How does an antibody grip a surface where charged, polar and aromatic side chains lie side by side? This site on the restriction alleviation protein, built from strands and loops, mixes arginines and acidic residues with tyrosines, a tryptophan and exposed backbone. A binder has to cover the nonpolar parts while replacing the hydrogen bonds that polar groups give up when water is displaced.

The target sequence is: MVEMDNLKPCPFCGGEVAIAEGGYRQTRWMYVTRGNKENRCNCYVIMESKTYNFDSSEKDKEKIKADLIEAWNKRIYKS

The starting antibody Fv is: VH: QVQLVQSGAEVKKPGSSVKVSCKASGGTFRNFMIHWVRQAPGQGLEWIGRIIVYNDSTNYNQKFKGRATITADKSTSTAYMELSSLRSEDTAVYYCARHYYRYTKEDEYWGQGTLVTVSS VL: QIQLTQSPSSLSASVGDRVTITCSASSSLSSLYWYQQKPGKAPKAWIYYTSTLASGVPSRFSGSGSGTDYTLTISSLQPEDFATYYCQQYYNDLPTFGGGTKVEIK

Here is the predicted structure of the unmutated complex.
Amino acid sequence: MVEMDNLKPCPFCGGEVAIAEGGYRQTRWMYVTRGNKENRCNCYVIMESKTYNFDSSEKDKEKIKADLIEAWNKRIYKS
Amino acid sequence: QVQLVQSGAEVKKPGSSVKVSCKASGGTFRNFMIHWVRQAPGQGLEWIGRIIVYNDSTNYNQKFKGRATITADKSTSTAYMELSSLRSEDTAVYYCARHYYRYTKEDEYWGQGTLVTVSS
Amino acid sequence: QIQLTQSPSSLSASVGDRVTITCSASSSLSSLYWYQQKPGKAPKAWIYYTSTLASGVPSRFSGSGSGTDYTLTISSLQPEDFATYYCQQYYNDLPTFGGGTKVEIK
């Protein structure tokens, strides 16, 4: 289930986005990408968080997630 | 049935370039992360770089930055690694390997390798 | 970049022997990975997360370690285990490999 943590829709198409986790070996990251609903984004965008380790604390992971959401929601230009 | 099939062996002269292909089957290509690793004869493994196919994002080992270019063609499910300004020390077997960009356990698959020989 | 130093670079052993391979990192790691490679073949992921065996890897293999020092152990060497073993780390999207340890027939 994709968590709706106040993510704004995609600024390009207005479609739904969600946060997923990427990873390889010990390294992990979170990223914003298309969601799972019918109105999901089809723009092939990815915005990545900074990396963390697979055993990083939940507090650190929540901080990284919050920072990613803030960065994604920031809108410098209006359409 | 996951497979990575690489292009055939190549013999190149110093100063030239080589472009190795890696065709993926099985799974969803756009969701792959594709790594390139080489191995000189009798030597160990050396990471060259990788591409995130979804958005073509690349990262390179500093040693190869400026000489290596990794690309992907979604229409043919094929990744490429091009190495320019070849020298004799670039003689190696070049491997591609893939996993899903979204984290999953034990999803790593390797191509069969491509021998590139650089000789005058 | 984090350097991984494997020891020994090669060893000769008989079937049934206990074999231990070490990997030392230039800085502390949270985890380490091992690959097995046979001549003319691509490497195979062998041990994940220091101690978790990849699917199909026999239980005679084990991995351990923490910080900068890691080991791969084969409790009773079998003919199919003669190969080169590489350690790997993947800190900050910059993987490095150890130099490899070749396990040969005595």
């Amino acid at each position: 289930m994709v968590e709706m943590d106040n993510l704004k829709p995609c600024p390009f198409c207005g479609g739904e986005v969600a946060i997923a986790e990427g990873g390889y070996r010990q390294t992990r990251w979170m990223y914003v990408t298309r969601g799972n609903k019918e109105n999901r984004c089809n723009c092939y965008v990815i915005m990545e968080s900074k990396t963390y380790n697979f055993d990083s604390s939940e507090k650190d992971k929540e901080k990284i997630k919050a920072d990613l959401i803030e960065a994604w929601n920031k809108r410098i230009y209006k359409s | 049935q996951v497979q990575l099939v690489q292009s055939g062996a190549e013999v190149k002269k110093p100063g030239s370039s080589v472009k190795v292909s890696c065709k993926a089957s099985g799974g969803t290509f756009r969701n792959f992360m594709i790594h390139w690793v080489r191995q000189a004869p009798g030597q160990g493994l050396e990471w060259i770089g990788r591409i995130i196919v979804y958005n073509d994002s690349t990262n390179y080992n500093q040693k190869f930055k400026g000489r290596a270019t990794i690309t992907a063609d979604k229409s043919t499910s094929t990744a490429y690694m091009e190495l320019s300004s070849l020298r004799s020390e670039d003689t190696a077997v070049y491997y591609c390997a893939r996993h899903y960009y979204r984290y999953t356990k034990e999803d790593e698959y390797w191509g069969q390798g491509t021998l590139v020989t650089v000789s005058s | 970049q984090i350097q991984l130093t494997q020891s020994p670079s090669s060893l000769s052993a008989s079937v049934g022997d206990r074999v231990t391979i070490t990997c030392s990192a230039s800085s502390s790691l949270s985890s380490l990975y091992w690959y097995q490679q046979k001549p003319g073949k691509a490497p195979k992921a062998w041990i994940y997360y220091t101690s978790t065996l990849a699917s199909g890897v026999p239980s005679r293999f084990s991995g351990s370690g923490s910080g900068t020092d890691y080991t791969l152990t084969i409790s009773s060497l079998q003919p199919e285990d003669f190969a080169t073993y590489y350690c790997q780390q993947y800190y900050n999207d910059l993987p490095t490999f150890g130099g490899g340890t070749k396990v040969e027939i005595k």

All structures and outcomes here are computed, with effects on binding judged from predicted complexes and not from measurements. Binder residues carry H: for the heavy chain or L: for the light chain, and target residues have no prefix. Numbering runs sequentially along each chain.

If H:H99L is made in the starting design, does predicted binding suffer? Yes, it does. H:His99, in CDR-H3, rests against Tyr24, whereas the leucine variant cannot be placed reliably on the target. Leucine has neither a flat ring nor hydrogen-bonding atoms in its side chain, and either might matter beside a tyrosine. The starting design remains the current lead.

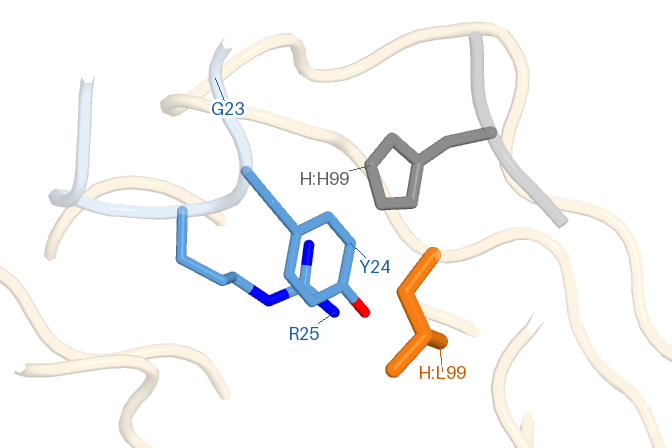
H:H99L is laid onto the earlier design's pose near Gly23, Tyr24 and Arg25, with the old side chain gray, the new one orange and target residues blue. These views use one predicted model apiece and draw its polar contacts as dashes; the text counts only contacts that most of the models share.

Does the H:E108D variant lose predicted affinity for the target? No, it gains affinity in the model and becomes the current lead. Like the glutamate before it, this CDR-H3 aspartate lies against Tyr24, hydrogen-bonds to it and forms a salt bridge with Arg25. The differences appear elsewhere: H:Asn55 now hydrogen-bonds to Glu48, H:His99 bonds to the Gly23 backbone, and H:Arg102 meets Tyr31. Holding the same charge on a shorter side chain may let the heavy-chain loops settle differently.

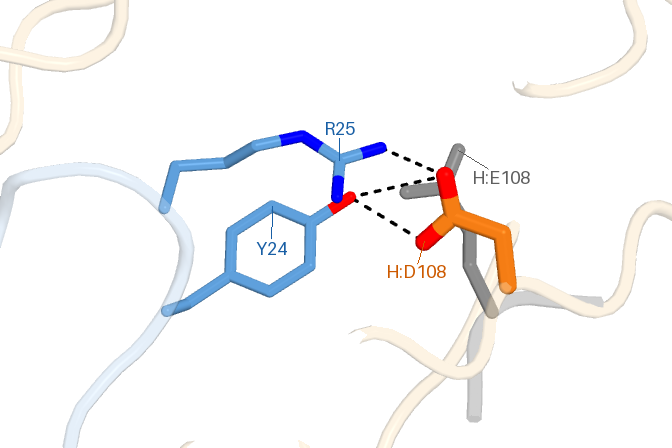
H:E108D is shown beside Tyr24 and Arg25, with the old binder laid onto the new pose.

Is L:N92T tolerated without loss of computed affinity? No, affinity is predicted to fall, and the mutation is dropped. L:Asn92, in CDR-L3, hydrogen-bonds to Asn53 through both its backbone and its side chain. The threonine variant yields no dependable complex to inspect, but a hydroxyl on a branched side chain is plausibly a poor substitute for the amide.

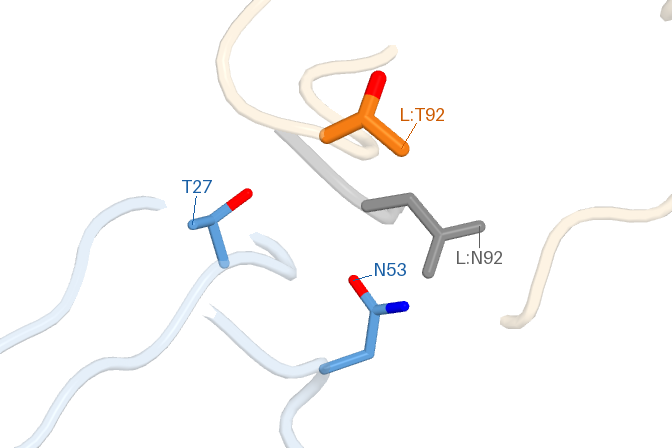
L:N92T is shown with Thr27 and Asn53.

Does H:Y101P confer improved recognition of the target? No, predicted recognition worsens sharply, so the tyrosine stays. The backbone of H:Tyr101 in CDR-H3 hydrogen-bonds to the Gly23 backbone and to Trp29, and the residue also packs against Trp29. With proline, no binding arrangement emerges with confidence. Proline removes the aromatic ring and the backbone NH while restricting the loop's shape, and this round cannot separate those effects.

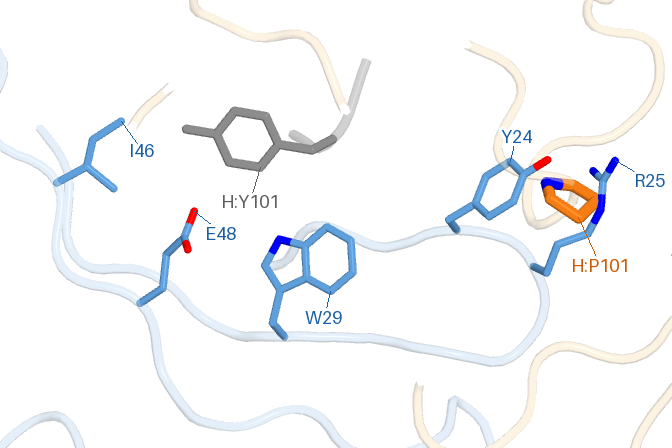
H:Y101P is laid onto the earlier design's pose among Tyr24, Arg25, Trp29, Ile46 and Glu48.

Is modelled binding impaired by L:Y91F? Yes, severely, and the current lead is unchanged. L:Tyr91 in CDR-L3 nestles among Gln26, Asn53, Phe54 and Asp55, and hydrogen-bonds to Asp55. The variant's position on the target is uncertain. Since phenylalanine lacks only the hydroxyl, that group seems important in these largely polar surroundings.

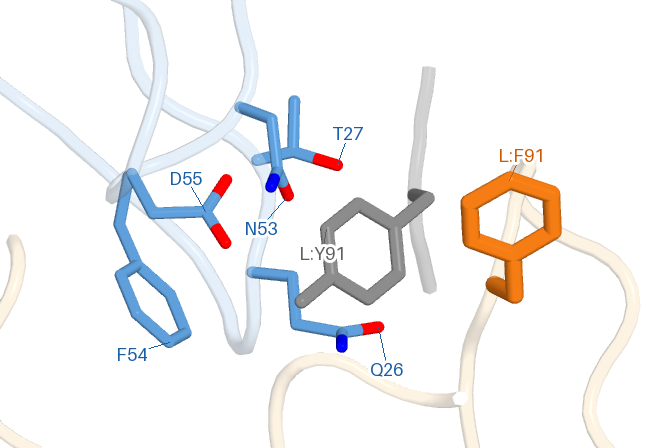
L:Y91F is shown with Gln26, Thr27, Asn53, Phe54 and Asp55.

Would L:N92E leave the antibody binding any differently from the current lead? Yes, it is predicted to bind more weakly and is set aside. Where the asparagine bonds to Asn53, glutamate finds no lasting partner. Other contacts shift: H:Tyr101 gains a hydrogen bond to Glu48 while H:Asn55 loses its own, H:His99 switches its bond from Gly23 to Tyr24, and H:Met33 leaves Trp29. A longer, charged side chain apparently cannot do the neutral amide's job.

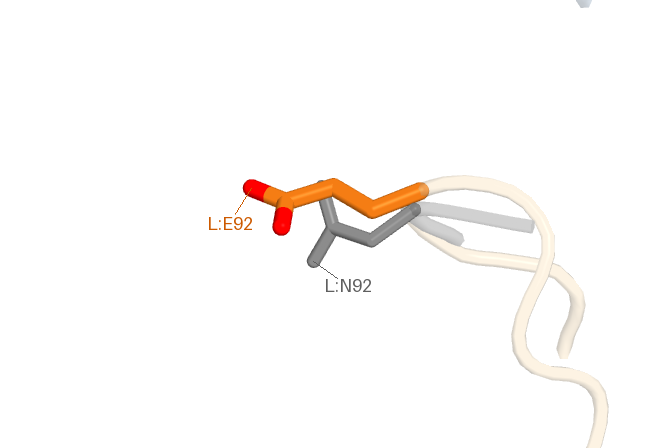
L:N92E is shown with the old binder laid onto the new pose and no target residue close enough to draw.

If L:Y33K is made, does binding to the target suffer? Yes, predicted binding suffers greatly, and the mutation is not kept. L:Tyr33 in CDR-L1 lies against Arg25 and Gln26, and the lysine variant gives no trustworthy structure of the complex. A likely reason is that lysine takes away a broad packing surface and brings a positive charge close to Arg25.

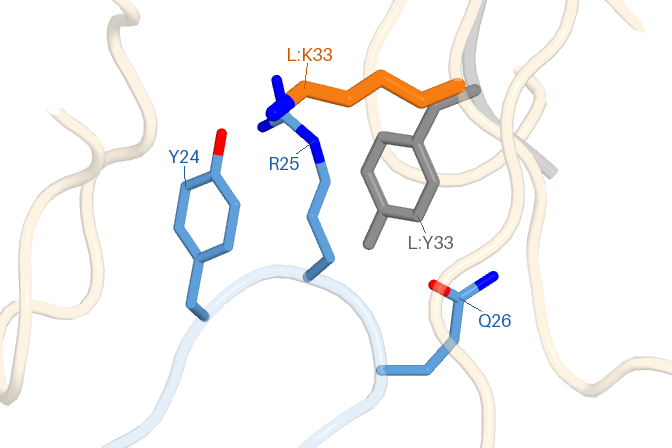
L:Y33K is laid onto the earlier design's pose beside Tyr24, Arg25 and Gln26.

Does the H:Y103T variant lose affinity for the target? No, its predicted affinity rises, and it becomes the current lead, with H:E108D retained. H:Tyr103 in CDR-H3 only grazes Gly23, whereas the threonine's backbone hydrogen-bonds to that of Gly23. Nearby, H:His99 packs against Gly23, H:Thr104 meets Glu21, and H:Tyr101 bonds to Glu48. Threonine favors an extended backbone, which may help the loop lie along the target strand. The gain comes even though H:Asp108 loses its contacts with Tyr24 and Arg25.

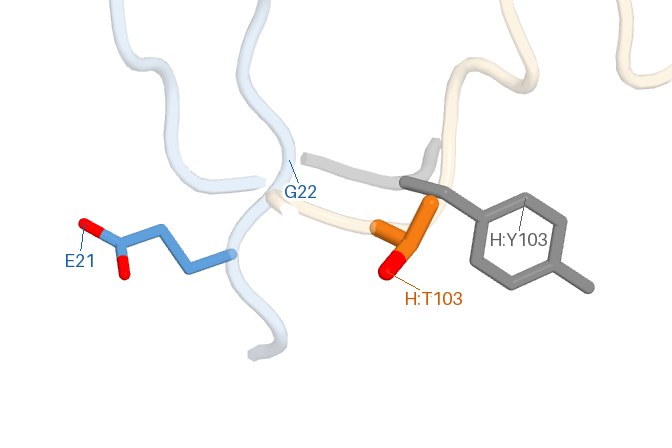
H:Y103T is shown with Glu21 and Gly22.

Is L:N92T tolerated in this new background without loss of affinity? No, computed affinity is lost, so asparagine stays. L:Asn92 now makes backbone hydrogen bonds to Thr27 and Asn53 as well as its side-chain bond to Asn53, while threonine holds no consistent contact. L:Tyr33 gains hydrogen bonds to Gln26, but L:Ser31 loses its backbone bond to that residue and L:Ser30 its bond to Asp55. Asparagine may therefore support the placement of the light-chain loops as well as supplying an amide.

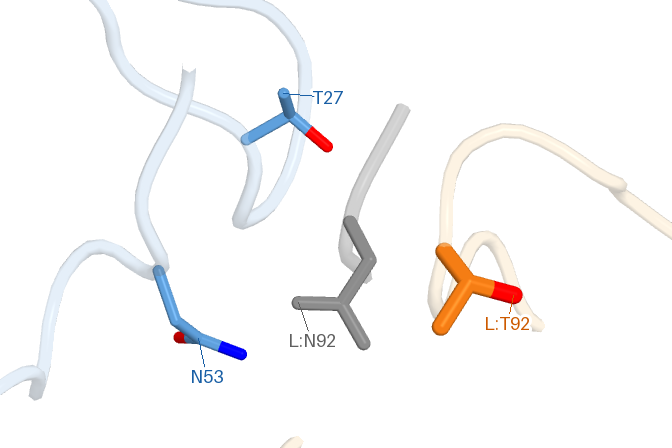
L:N92T is shown beside Thr27 and Asn53.

Does L:S31A confer improved recognition of the target? No; predicted recognition is about the same, and the current lead keeps its serine. This CDR-L1 residue hydrogen-bonds to Gln26 through both backbone and hydroxyl. Alanine preserves the backbone bond and touches Phe54, while L:Ser30 gains contact with Asp55. Either the hydroxyl contributes little or the new packing makes up for it.

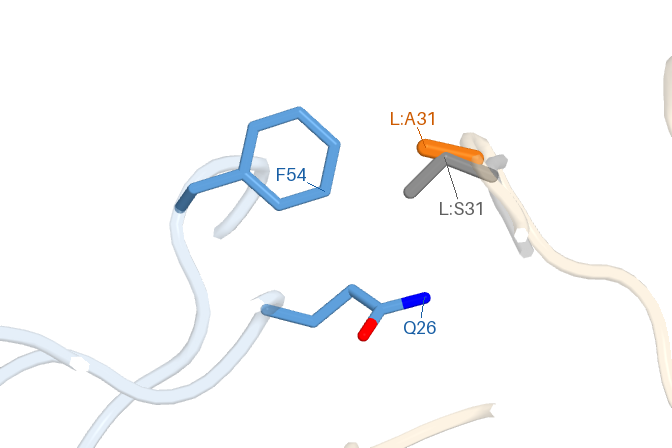
L:S31A is shown with Gln26 and Phe54.

Is binding impaired by L:Y91F once H:Y103T is in place? Yes, the predicted loss is large, and the tyrosine is retained. Tyrosine contacts Gln26, Asn53, Phe54 and Asp55, but phenylalanine merely brushes Gln26. L:Ser30 also loses its bond to Asp55, and H:Met33 its contact with Trp29. The hydroxyl again seems to matter, although the current lead shows no hydrogen bond from L:Tyr91 to Asp55, so that bond alone cannot explain the result.

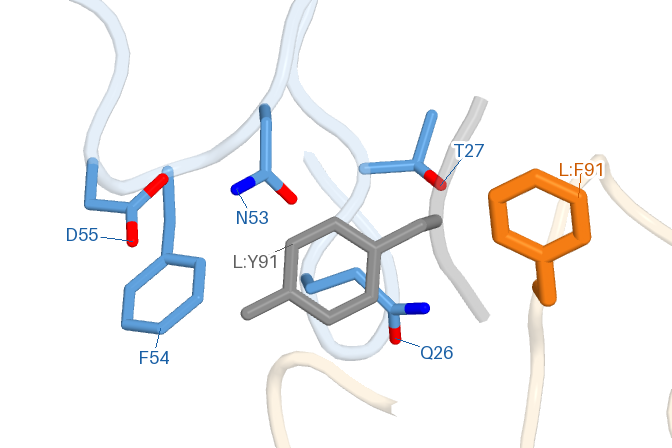
L:Y91F is shown among Gln26, Thr27, Asn53, Phe54 and Asp55.

Would H:E106F bind any differently from the current lead? Yes, far more weakly according to the prediction, so it is not carried forward. H:Glu106 in CDR-H3 forms a salt bridge with Arg25, and the variant has no well-defined placement on the target. Phenylalanine can stack on arginine in principle, but here the lost charge pairing, the added bulk or both probably outweigh any such benefit.

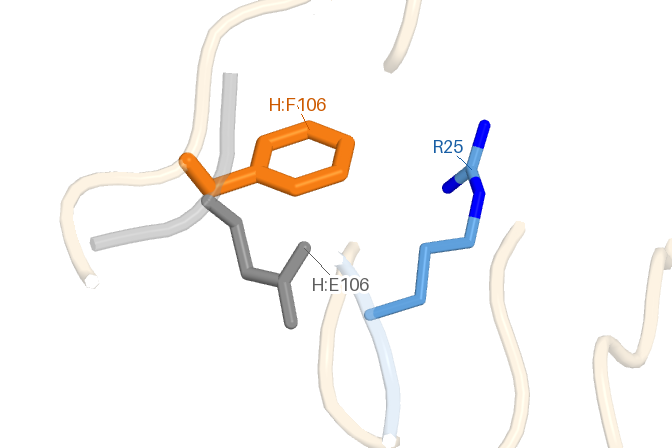
H:E106F is shown with Arg25.

If L:D93T is made, does modelled binding suffer? Yes, heavily, and the current lead stands. L:Asp93 in CDR-L3 hydrogen-bonds to Thr27 through its backbone and rests against Thr51. The threonine variant's complex is too uncertain to interpret, and the old contacts do not readily explain so large an effect. Aspartate may help maintain the loop's shape.

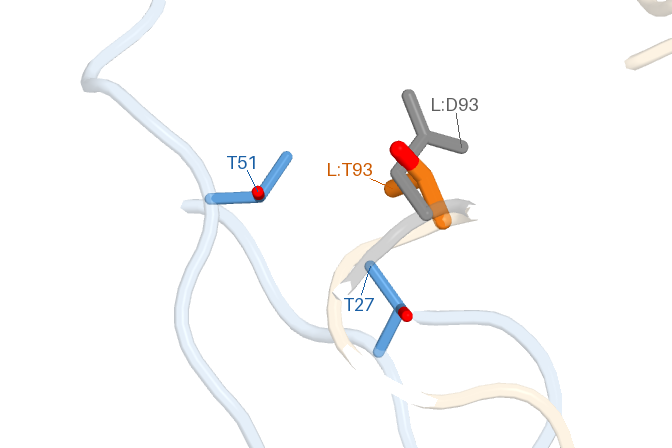
L:D93T is laid onto the earlier design's pose near Thr27 and Thr51.

Does the H:R102F variant lose affinity for the target? No, it is predicted to gain affinity and becomes the current lead. H:Arg102 in CDR-H3 packs against Tyr31, bonds to it through the backbone and also hydrogen-bonds to Thr33. Phenylalanine keeps the Tyr31 contacts, gives up Thr33 and reaches Ile46, which suggests that this patch suits a nonpolar ring. In CDR-H2, H:Tyr54 releases the Tyr44 backbone and replaces H:Asn55 as a hydrogen-bond partner of Glu48.

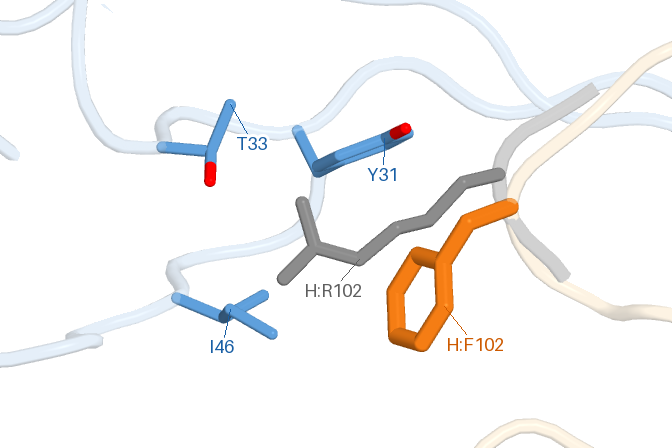
H:R102F is shown with Tyr31, Thr33 and Ile46.

Is H:Y100N tolerated without loss of affinity? Yes, predicted affinity is essentially unchanged, and the current lead stays as it is. Neither tyrosine nor asparagine makes a persistent target contact at this CDR-H3 position, which probably explains why so different a side chain matters so little.

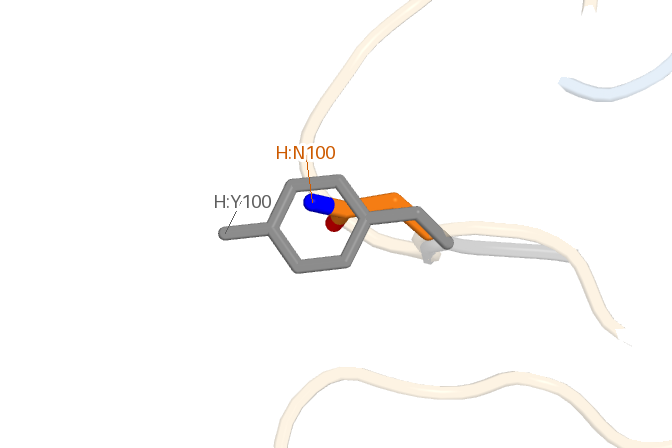
H:Y100N is shown with no target residue near enough to draw.

The best design in the series carries H:E108D + H:Y103T + H:R102F. Its interface is modelled with confidence, and it is predicted to bind far better than the starting design.

Its sequence is: VH: QVQLVQSGAEVKKPGSSVKVSCKASGGTFRNFMIHWVRQAPGQGLEWIGRIIVYNDSTNYNQKFKGRATITADKSTSTAYMELSSLRSEDTAVYYCARHYYFTTKEDDYWGQGTLVTVSS VL: QIQLTQSPSSLSASVGDRVTITCSASSSLSSLYWYQQKPGKAPKAWIYYTSTLASGVPSRFSGSGSGTDYTLTISSLQPEDFATYYCQQYYNDLPTFGGGTKVEIK

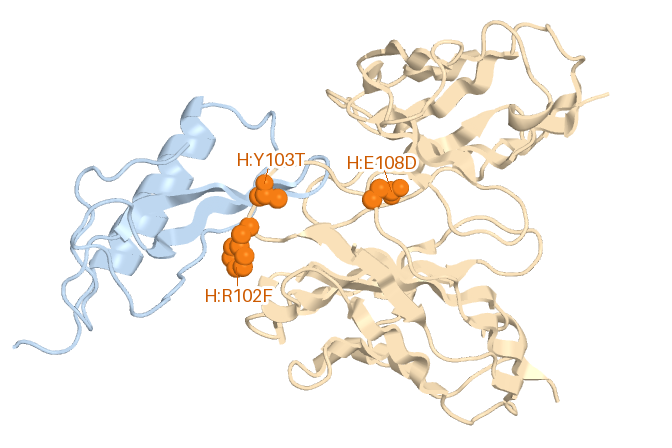
The whole final complex shows the target in pale blue and the binder in pale orange, with the side chains changed by H:E108D + H:Y103T + H:R102F as orange spheres.

The predictions favor a CDR-H3 whose backbone hydrogen-bonds to the target's strands at Gly23, Trp29 and Tyr31. Along that loop they prefer H:His99 beside Tyr24, H:Tyr101 against Trp29, the nonpolar ring of H:Phe102 on Tyr31 and Ile46, and the small, branched H:Thr103. They also favor the acidic H:Glu106 opposite Arg25. H:Asp108 is preferred to glutamate where the two are compared, although its direct contacts do not persist.

On the light chain, the models favor the ring of L:Tyr33 against Arg25 and Gln26, and a CDR-L3 that keeps the hydroxyl of L:Tyr91, the amide of L:Asn92 and the aspartate at L:Asp93 as it spans from Gln26 and Thr27 to the Asn53 loop. Alanine in place of L:Ser31 and asparagine in place of H:Tyr100 make little predicted difference. The predictions argue against leucine for H:His99, proline for H:Tyr101, adding positive charge or removing the acid near Arg25, and even conservative-looking mutations from L:Tyr91 to L:Asp93.